Biochemist: Which surface does the nanobody cover on this FkbM methyltransferase domain protein from Sphingomonas?

Target: MLSQGADPATFHISENGDAQIRIETIDAFCAENGIERIDFLKIDTEGHDLEVLKGAVAMLDAGRVVAVQVEAGMNPENTFHIPFEALKAFLEDHGYRLFGFYDQVTEWPTKQPHLRRANPMFVSHEIFSKAR

Starting nanobody: QVQLVESGGGLVQAGGSLRLSCAASGSTIRFFNMGWYRQAPGKQRELVAAISSGGSTDYADSVKGRFTLSRDNAKNTVYLQMNSLKPEDTAVYYCNVFGNREYWGQGTQVTVSS

Folding the sequences together gives this model.
Amino acid sequence: MLSQGADPATFHISENGDAQIRIETIDAFCAENGIERIDFLKIDTEGHDLEVLKGAVAMLDAGRVVAVQVEAGMNPENTFHIPFEALKAFLEDHGYRLFGFYDQVTEWPTKQPHLRRANPMFVSHEIFSKAR
Amino acid sequence: QVQLVESGGGLVQAGGSLRLSCAASGSTIRFFNMGWYRQAPGKQRELVAAISSGGSTDYADSVKGRFTLSRDNAKNTVYLQMNSLKPEDTAVYYCNVFGNREYWGQGTQVTVSS
Repeated sequence: MLSQGADPATFHISENGDAQIRIETIDAFCAENGIERIDFLKIDTEGHDLEVLKGAVAMLDAGRVVAVQVEAGMNPENTFHIPFEALKAFLEDHGYRLFGFYDQVTEWPTKQPHLRRANPMFVSHEIFSKAR
Repeated sequence: QVQLVESGGGLVQAGGSLRLSCAASGSTIRFFNMGWYRQAPGKQRELVAAISSGGSTDYADSVKGRFTLSRDNAKNTVYLQMNSLKPEDTAVYYCNVFGNREYWGQGTQVTVSS
């Protein structure tokens, strides 16, 4: 079963058994379907979140995404997720600001109390500055 | 990242016409509002014309009726058609996109001689 996320926009997520996955960037998908605005973009790609964001640069830079939530690695031992610092730097460079952290997960593989993963949400500085 | 390159400037006699182009690369302009600005020596940069992502245009009073801004998203380019040029239109013309981020071209010189 192949699927394609439109809102929240994500990579094509597929179960095993697919030989081919058609991958569209968010920019390409929005242009093709006449989508001019995304109110909430949730990215949950198990380590590909930065690649998804790079495929949305036109929408991000144009201020067409109000809020975006990503899945961030919160310590050096988590090599499955993109480090929070990289996601933060990318989104801030494109006009976003951290709103809050959600869905915190502790370091369960070694049963430690520090964070392994969180889902930070970022909001467009430009859109929220005007919406006052 | 969007890179913008202006072209089409030059020397023209008063009453003449020029067409400026702003070619974008690195990303699509499809979602951007875009503008043309100009700056004469010793003066502040001023907005000349703006076009929304949907194609709606707005013009400075000094150029209304003489300048026409259009966009061609398939070519990733905007055009400023400048007719009935006056010496007062002499300036460096800059293209930009604006939104969460702004990107600017390097400019193209337009000189209108009497």

Structural biologist: Mainly helices around target Ala31 and Asp61, and loops bearing Arg64 and Gly95. Structures and outcomes alike are computed, with a model's judgment replacing an assay. Numbering is sequential, not antibody-style. Replaced residues are the binder's, and their partners are the target's.

Biochemist: What does p.Tyr103Trp do in CDR3?

Structural biologist: Tyr103 hydrogen-bonds to Asp61 and rests against it. The mutant outperforms the start in silico and becomes the running best. Tryptophan keeps only the packing, perhaps helped by its broader ring, while binder Arg101 switches its salt bridge from Asp93 to Asp61.

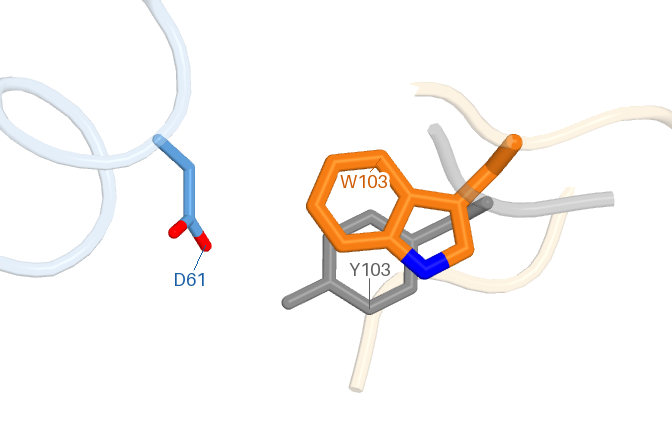
Position 103 in p.Tyr103Trp beside Asp61, with the old side chain gray, the new orange and target residues blue. Here and below, any dashes link polar atoms that lie close in one sampled model; only those that persist from model to model count as bonds in the text.

Biochemist: And p.Ser27Asp + p.Ser53Leu + p.Phe98Trp?

Structural biologist: Ser27 grazes Ala58, Ser53 hydrogen-bonds to Arg64, and Phe98 has no stable partner. Predicted binding is improved, so all three carry forward. Leu53 lies against Glu36 and Arg64, and binder Gly54 gains a backbone hydrogen bond to Glu36. Trp98 brushes Phe128, while binder Asp27 sits near the like-charged target Asp27. The gains around Glu36 may explain it, though no replacement is isolated.

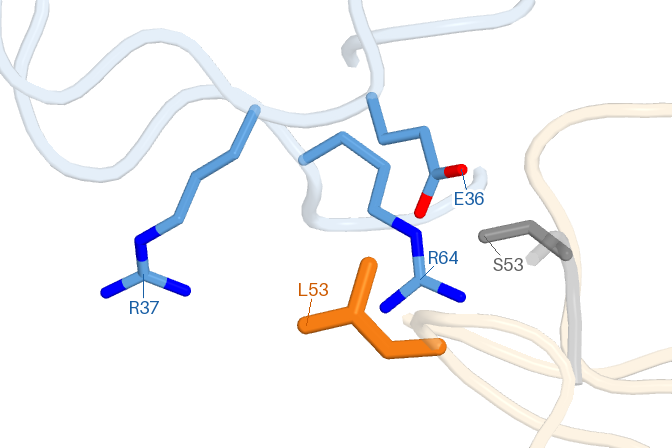
p.Ser53Leu near target Glu36, Arg37 and Arg64, with the old binder overlaid on the new pose.

Biochemist: What about p.Asn33Lys in CDR1?

Structural biologist: Asn33 hydrogen-bonds to Arg64. The mutant underperforms the running best in silico. Lysine loses that bond and only skims Arg132, and binder Gly54 releases Glu36. A positive charge probably suits these arginines poorly.

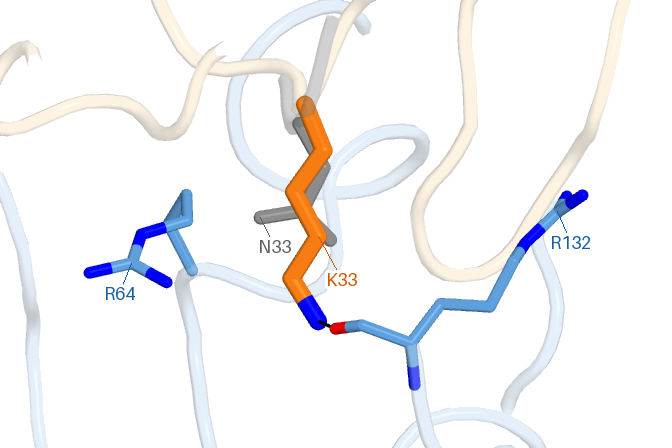
p.Asn33Lys with target Arg64 and Arg132.

Biochemist: How does p.Gly99Asp fare?

Structural biologist: Gly99 lightly touches Asp61, Ala62 and Ile127. The replacement is computed to be strongly unfavorable. No reliable pose emerges, but aspartate would plausibly crowd the loop and repel Asp61.

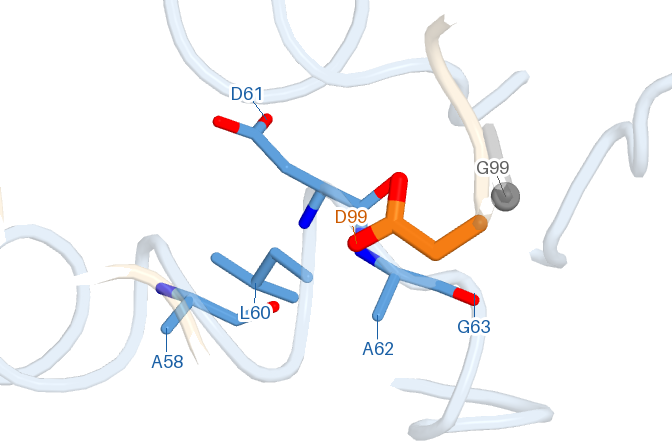
p.Gly99Asp overlaid on the earlier pose, near target Asp61 and Ala62.

Biochemist: And p.Arg101Ala?

Structural biologist: Arg101 meets Asp61 through a backbone hydrogen bond, packing and a salt bridge. Predicted binding is sharply reduced. Alanine retains the backbone bond and packing, but the salt bridge goes and binder Trp103 leaves Asp61. The long, charged side chain apparently matters.

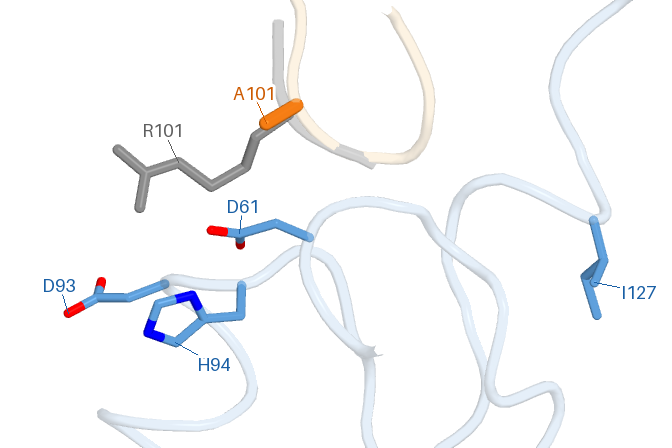
p.Arg101Ala with target Asp61, Asp93 and His94.

Biochemist: What happens with p.Asp27Glu + p.Phe31His?

Structural biologist: Binder Asp27 is near target Asp27. Phe31 nestles among target Asp27, Cys30, Ala31, Ala58 and Met59, its backbone bonding to Arg64. The pair is predicted to be very harmful. The model cannot place this binder confidently. Polar histidine may suit that largely nonpolar pocket badly, though glutamate could contribute.

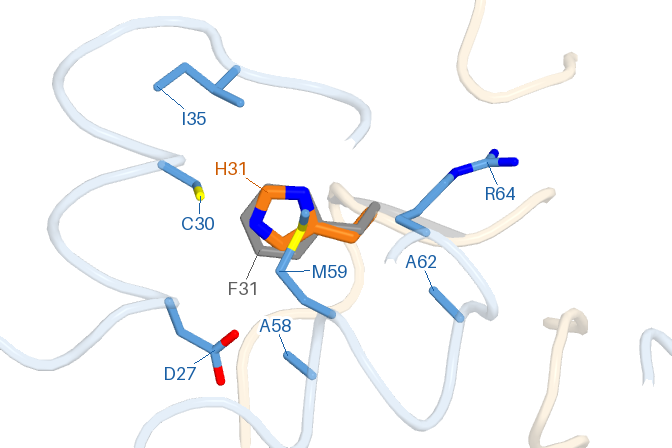
p.Phe31His overlaid on the earlier pose, near target Cys30, Ala58 and Met59.

Biochemist: Take p.Asn33Gln + p.Asn100Leu.

Structural biologist: Asn33 bonds to Arg64. Asn100 hydrogen-bonds to Ser124 and the backbones of Leu60, Asp61 and His94, and packs against Asp61, Gly63 and Gly95. This mutant badly underperforms in silico, leaving the pose uncertain. Leucine cannot make side-chain hydrogen bonds, a likely cost, but glutamine's share is unknown.

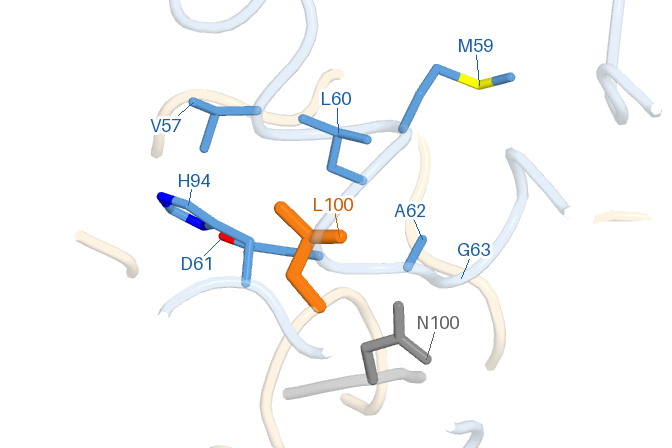
p.Asn100Leu overlaid on the earlier pose, near target Leu60, Gly63 and His94.

Biochemist: What of p.Phe32Leu + p.Asn33Ser + p.Glu102Asp?

Structural biologist: Phe32 covers Asp61 and Ala62, Asn33 bonds to Arg64, and Glu102 grazes Lys130. Predicted binding is greatly reduced, with no dependable pose. Each side chain shrinks, so lost reach is conceivable, but the effects cannot be separated.

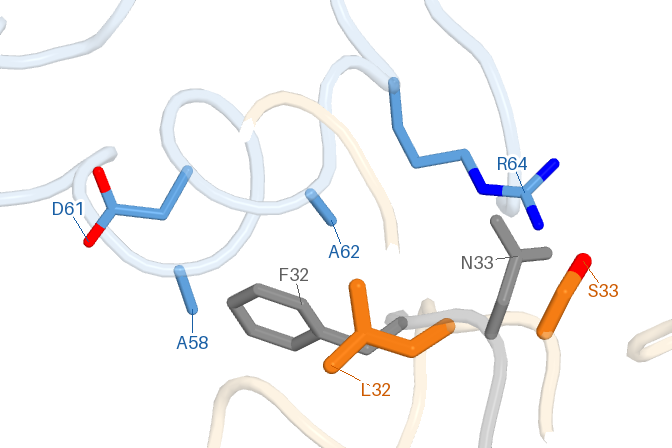
p.Phe32Leu + p.Asn33Ser near target Asp61, Ala62 and Arg64.

Biochemist: And p.Leu53Phe + p.Glu102Tyr?

Structural biologist: Leu53 leans on Glu36 and Arg64, and Glu102 brushes Lys130. Together they are computed to be highly unfavorable. Phe53 keeps those partners and Tyr102 finds none, while binder Asn33 and Gly54 lose their hydrogen bonds. The ring at 53 may displace its neighbors, although losing the acid could also matter.

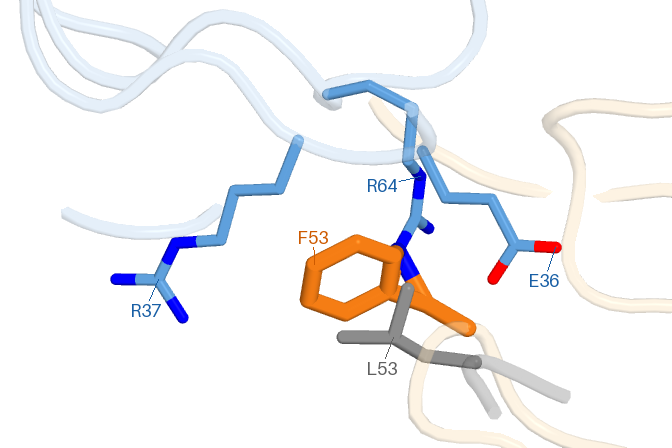
p.Leu53Phe with target Glu36, Arg37 and Arg64.

Biochemist: What does p.Phe32Ile do?

Structural biologist: Phe32 lies over Asp61 and Ala62. Its replacement is predicted to be severely harmful. The binder has no convincing placement, suggesting that a branched hydrophobic side chain cannot stand in for the flat ring.

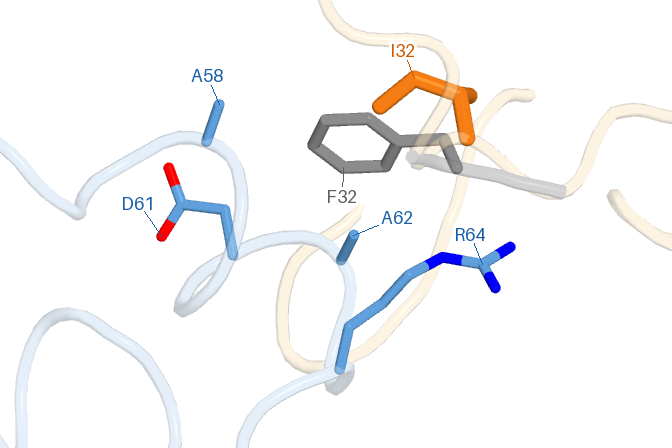
p.Phe32Ile near target Asp61 and Ala62.

Biochemist: How about p.Leu53Ile + p.Gly54Leu + p.Tyr59Ile in CDR2?

Structural biologist: Leu53 contacts Glu36 and Arg64, Gly54's backbone bonds to Glu36, and Tyr59 has no lasting contact. The mutant underperforms by a wide margin in silico. Ile53 preserves the packing and Ile59 stays unengaged, but Leu54 only skims Glu36 and Arg64. The lost backbone bond is one possible cause.

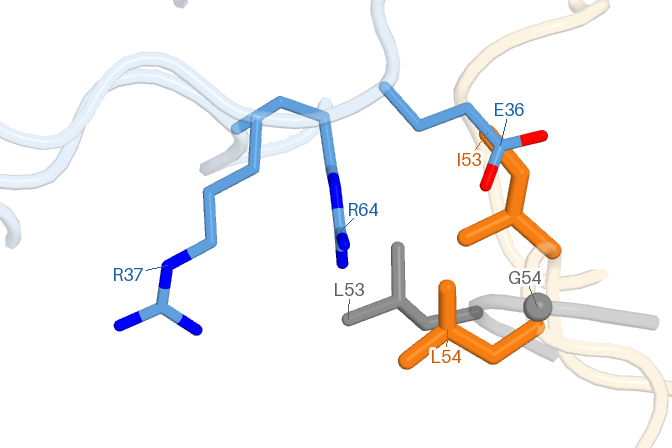
p.Leu53Ile + p.Gly54Leu near target Glu36 and Arg64.

Biochemist: And p.Phe31Tyr + p.Leu53Pro + p.Glu102Phe?

Structural biologist: Phe31 fills the pocket by Met59, Leu53 meets Glu36 and Arg64, and Glu102 grazes Lys130. Predicted binding is steeply reduced. Without a trustworthy pose, contacts cannot explain it, though proline might distort CDR2.

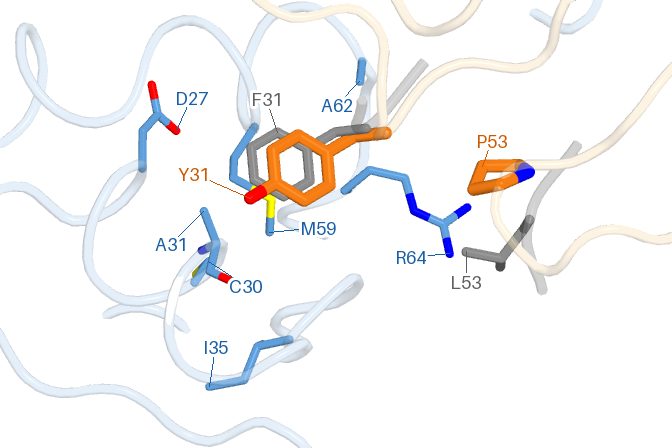
p.Phe31Tyr + p.Leu53Pro near target Cys30, Met59 and Arg64.

Biochemist: What about p.Asn100Tyr?

Structural biologist: Asn100 bonds to Leu60, Asp61, His94 and Ser124. The replacement is computed to be very unfavorable. Tyrosine packs against Asp61, His94 and Gly95 but keeps only the backbone bond to Asp61. Binder Arg101 gains bonds to Asp93, and binder Trp103 leaves Asp61. Bulk seems a poor substitute for the amide's hydrogen bonds.

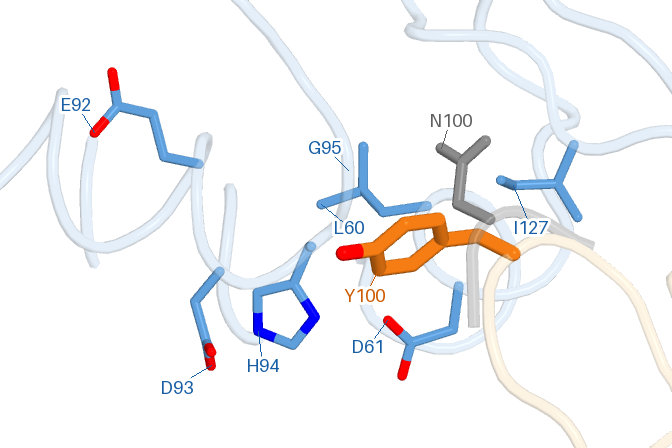
p.Asn100Tyr with target Leu60, Asp61, His94 and Gly95.

Biochemist: Consider p.Ser52Thr + p.Gly54Arg + p.Glu102Ile.

Structural biologist: Ser52 brushes Arg64, Gly54 bonds to Glu36, and Glu102 skims Lys130. The set is predicted to be harmful. No new residue holds a contact, even arginine with its charge opposite to Glu36, and binder Asn33 releases Arg64. The missing hydrogen bonds may be responsible.

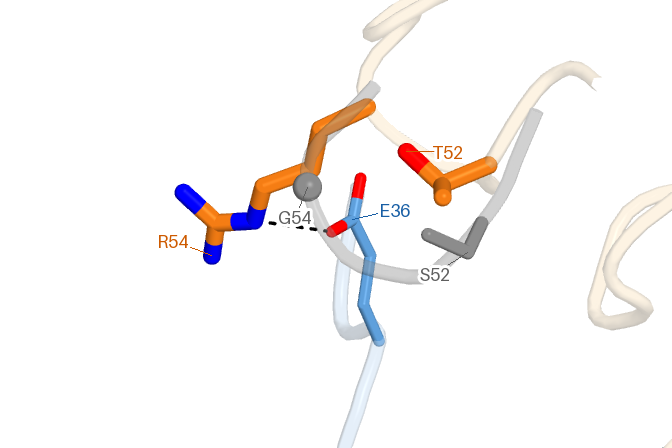
p.Gly54Arg + p.Ser52Thr with target Glu36.

Biochemist: And p.Phe31Tyr alone?

Structural biologist: Phe31 sits among target Asp27, Cys30, Ala31, Ala58 and Met59. In silico, the mutant heavily underperforms. Tyrosine bonds to Ala31's backbone and shifts toward Glu36 and Arg64, abandoning target Asp27, Cys30 and the backbone bond to Arg64. The pocket seems to lack room for a hydroxyl, which could also account for the earlier Tyr31 mutant.

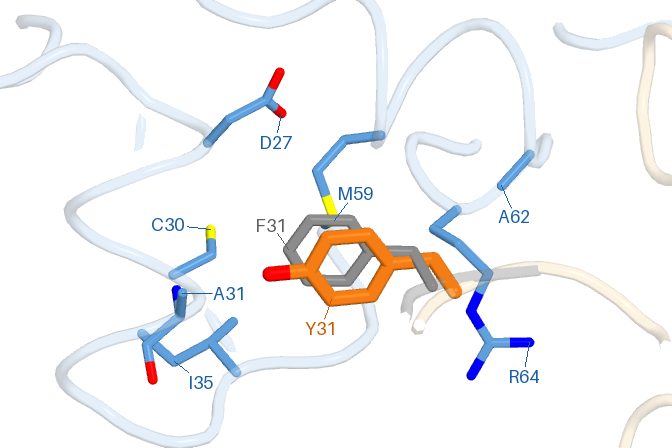
p.Phe31Tyr with target Cys30, Ala31, Met59 and Arg64.

Biochemist: What comes of p.Phe32Trp + p.Asn100Ser?

Structural biologist: Phe32 covers Asp61 and Ala62, while Asn100 bonds to Ser124 and nearby backbone. The combination is computed to be deeply unfavorable, and the pose is unresolved. Tryptophan may be too large, serine too short, or both.

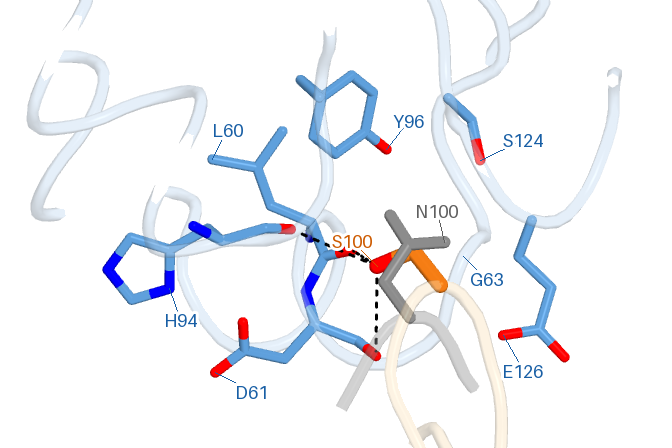
p.Asn100Ser near target Leu60, His94 and Ser124.

Biochemist: And p.Asp27Asn + p.Tyr59Gln?

Structural biologist: Binder Asp27 lies near target Asp27, and Tyr59 has no stable partner. Predicted binding is improved, and both carry forward. Asn27 lightly touches Val57 and Ala58, while Gln59 remains unengaged. Relief of charge repulsion is plausible, though glutamine's role is not isolated.

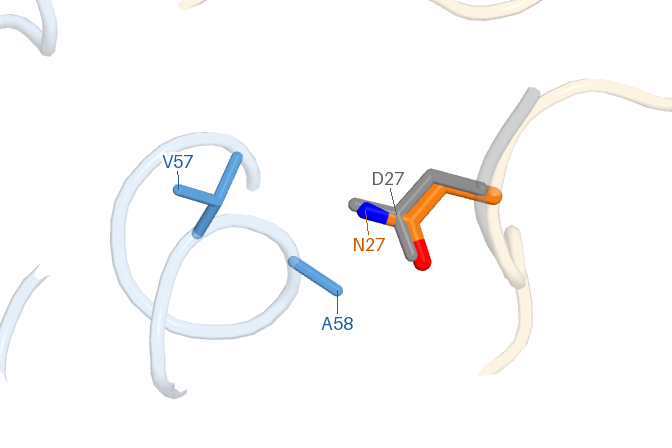
p.Asp27Asn with target Val57 and Ala58.

Biochemist: Which design is best overall?

Structural biologist: That one, which far outperforms the start in silico and has a confidently modelled interface. Relative to the start, it carries p.Ser27Asn + p.Ser53Leu + p.Tyr59Gln + p.Phe98Trp + p.Tyr103Trp.

Final nanobody: QVQLVESGGGLVQAGGSLRLSCAASGNTIRFFNMGWYRQAPGKQRELVAAISLGGSTDQADSVKGRFTLSRDNAKNTVYLQMNSLKPEDTAVYYCNVWGNREWWGQGTQVTVSS

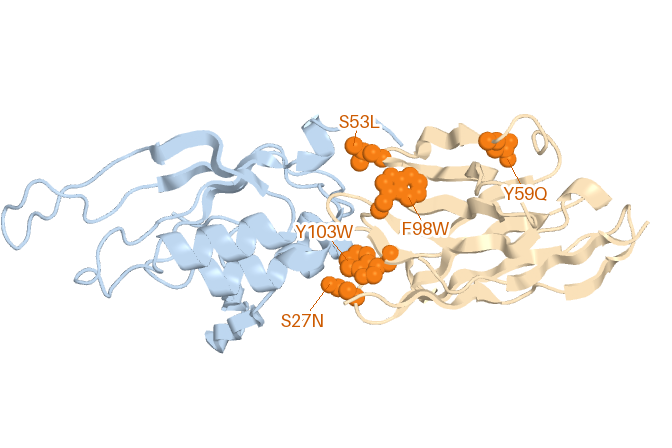
The final complex, with the target pale blue, the binder pale orange and side chains differing from the start as orange spheres.

Biochemist: So what does this target want from a binder?

Structural biologist: The predictions favor phenylalanine at binder position 31, in the pocket by target Cys30 and Met59, and at 32, over Ala62. Around target Asp61, they favor glycine at 99, asparagine's compact hydrogen-bonding amide at 100, arginine's charge at 101 and tryptophan's broad ring at 103. Binder Asn33 supplies a hydrogen bond to target Arg64.

With less certainty, since they change only in combinations, they favor leucine at 53 and glycine at 54 beside target Glu36, a neutral residue at 27, and glutamate at 102, which forms a salt bridge with target Arg132 in the final model. They argue against polar rings at 31, a branched substitute at 32, positive charge at 33, an acid at 99, bulk at 100 and shortening 101.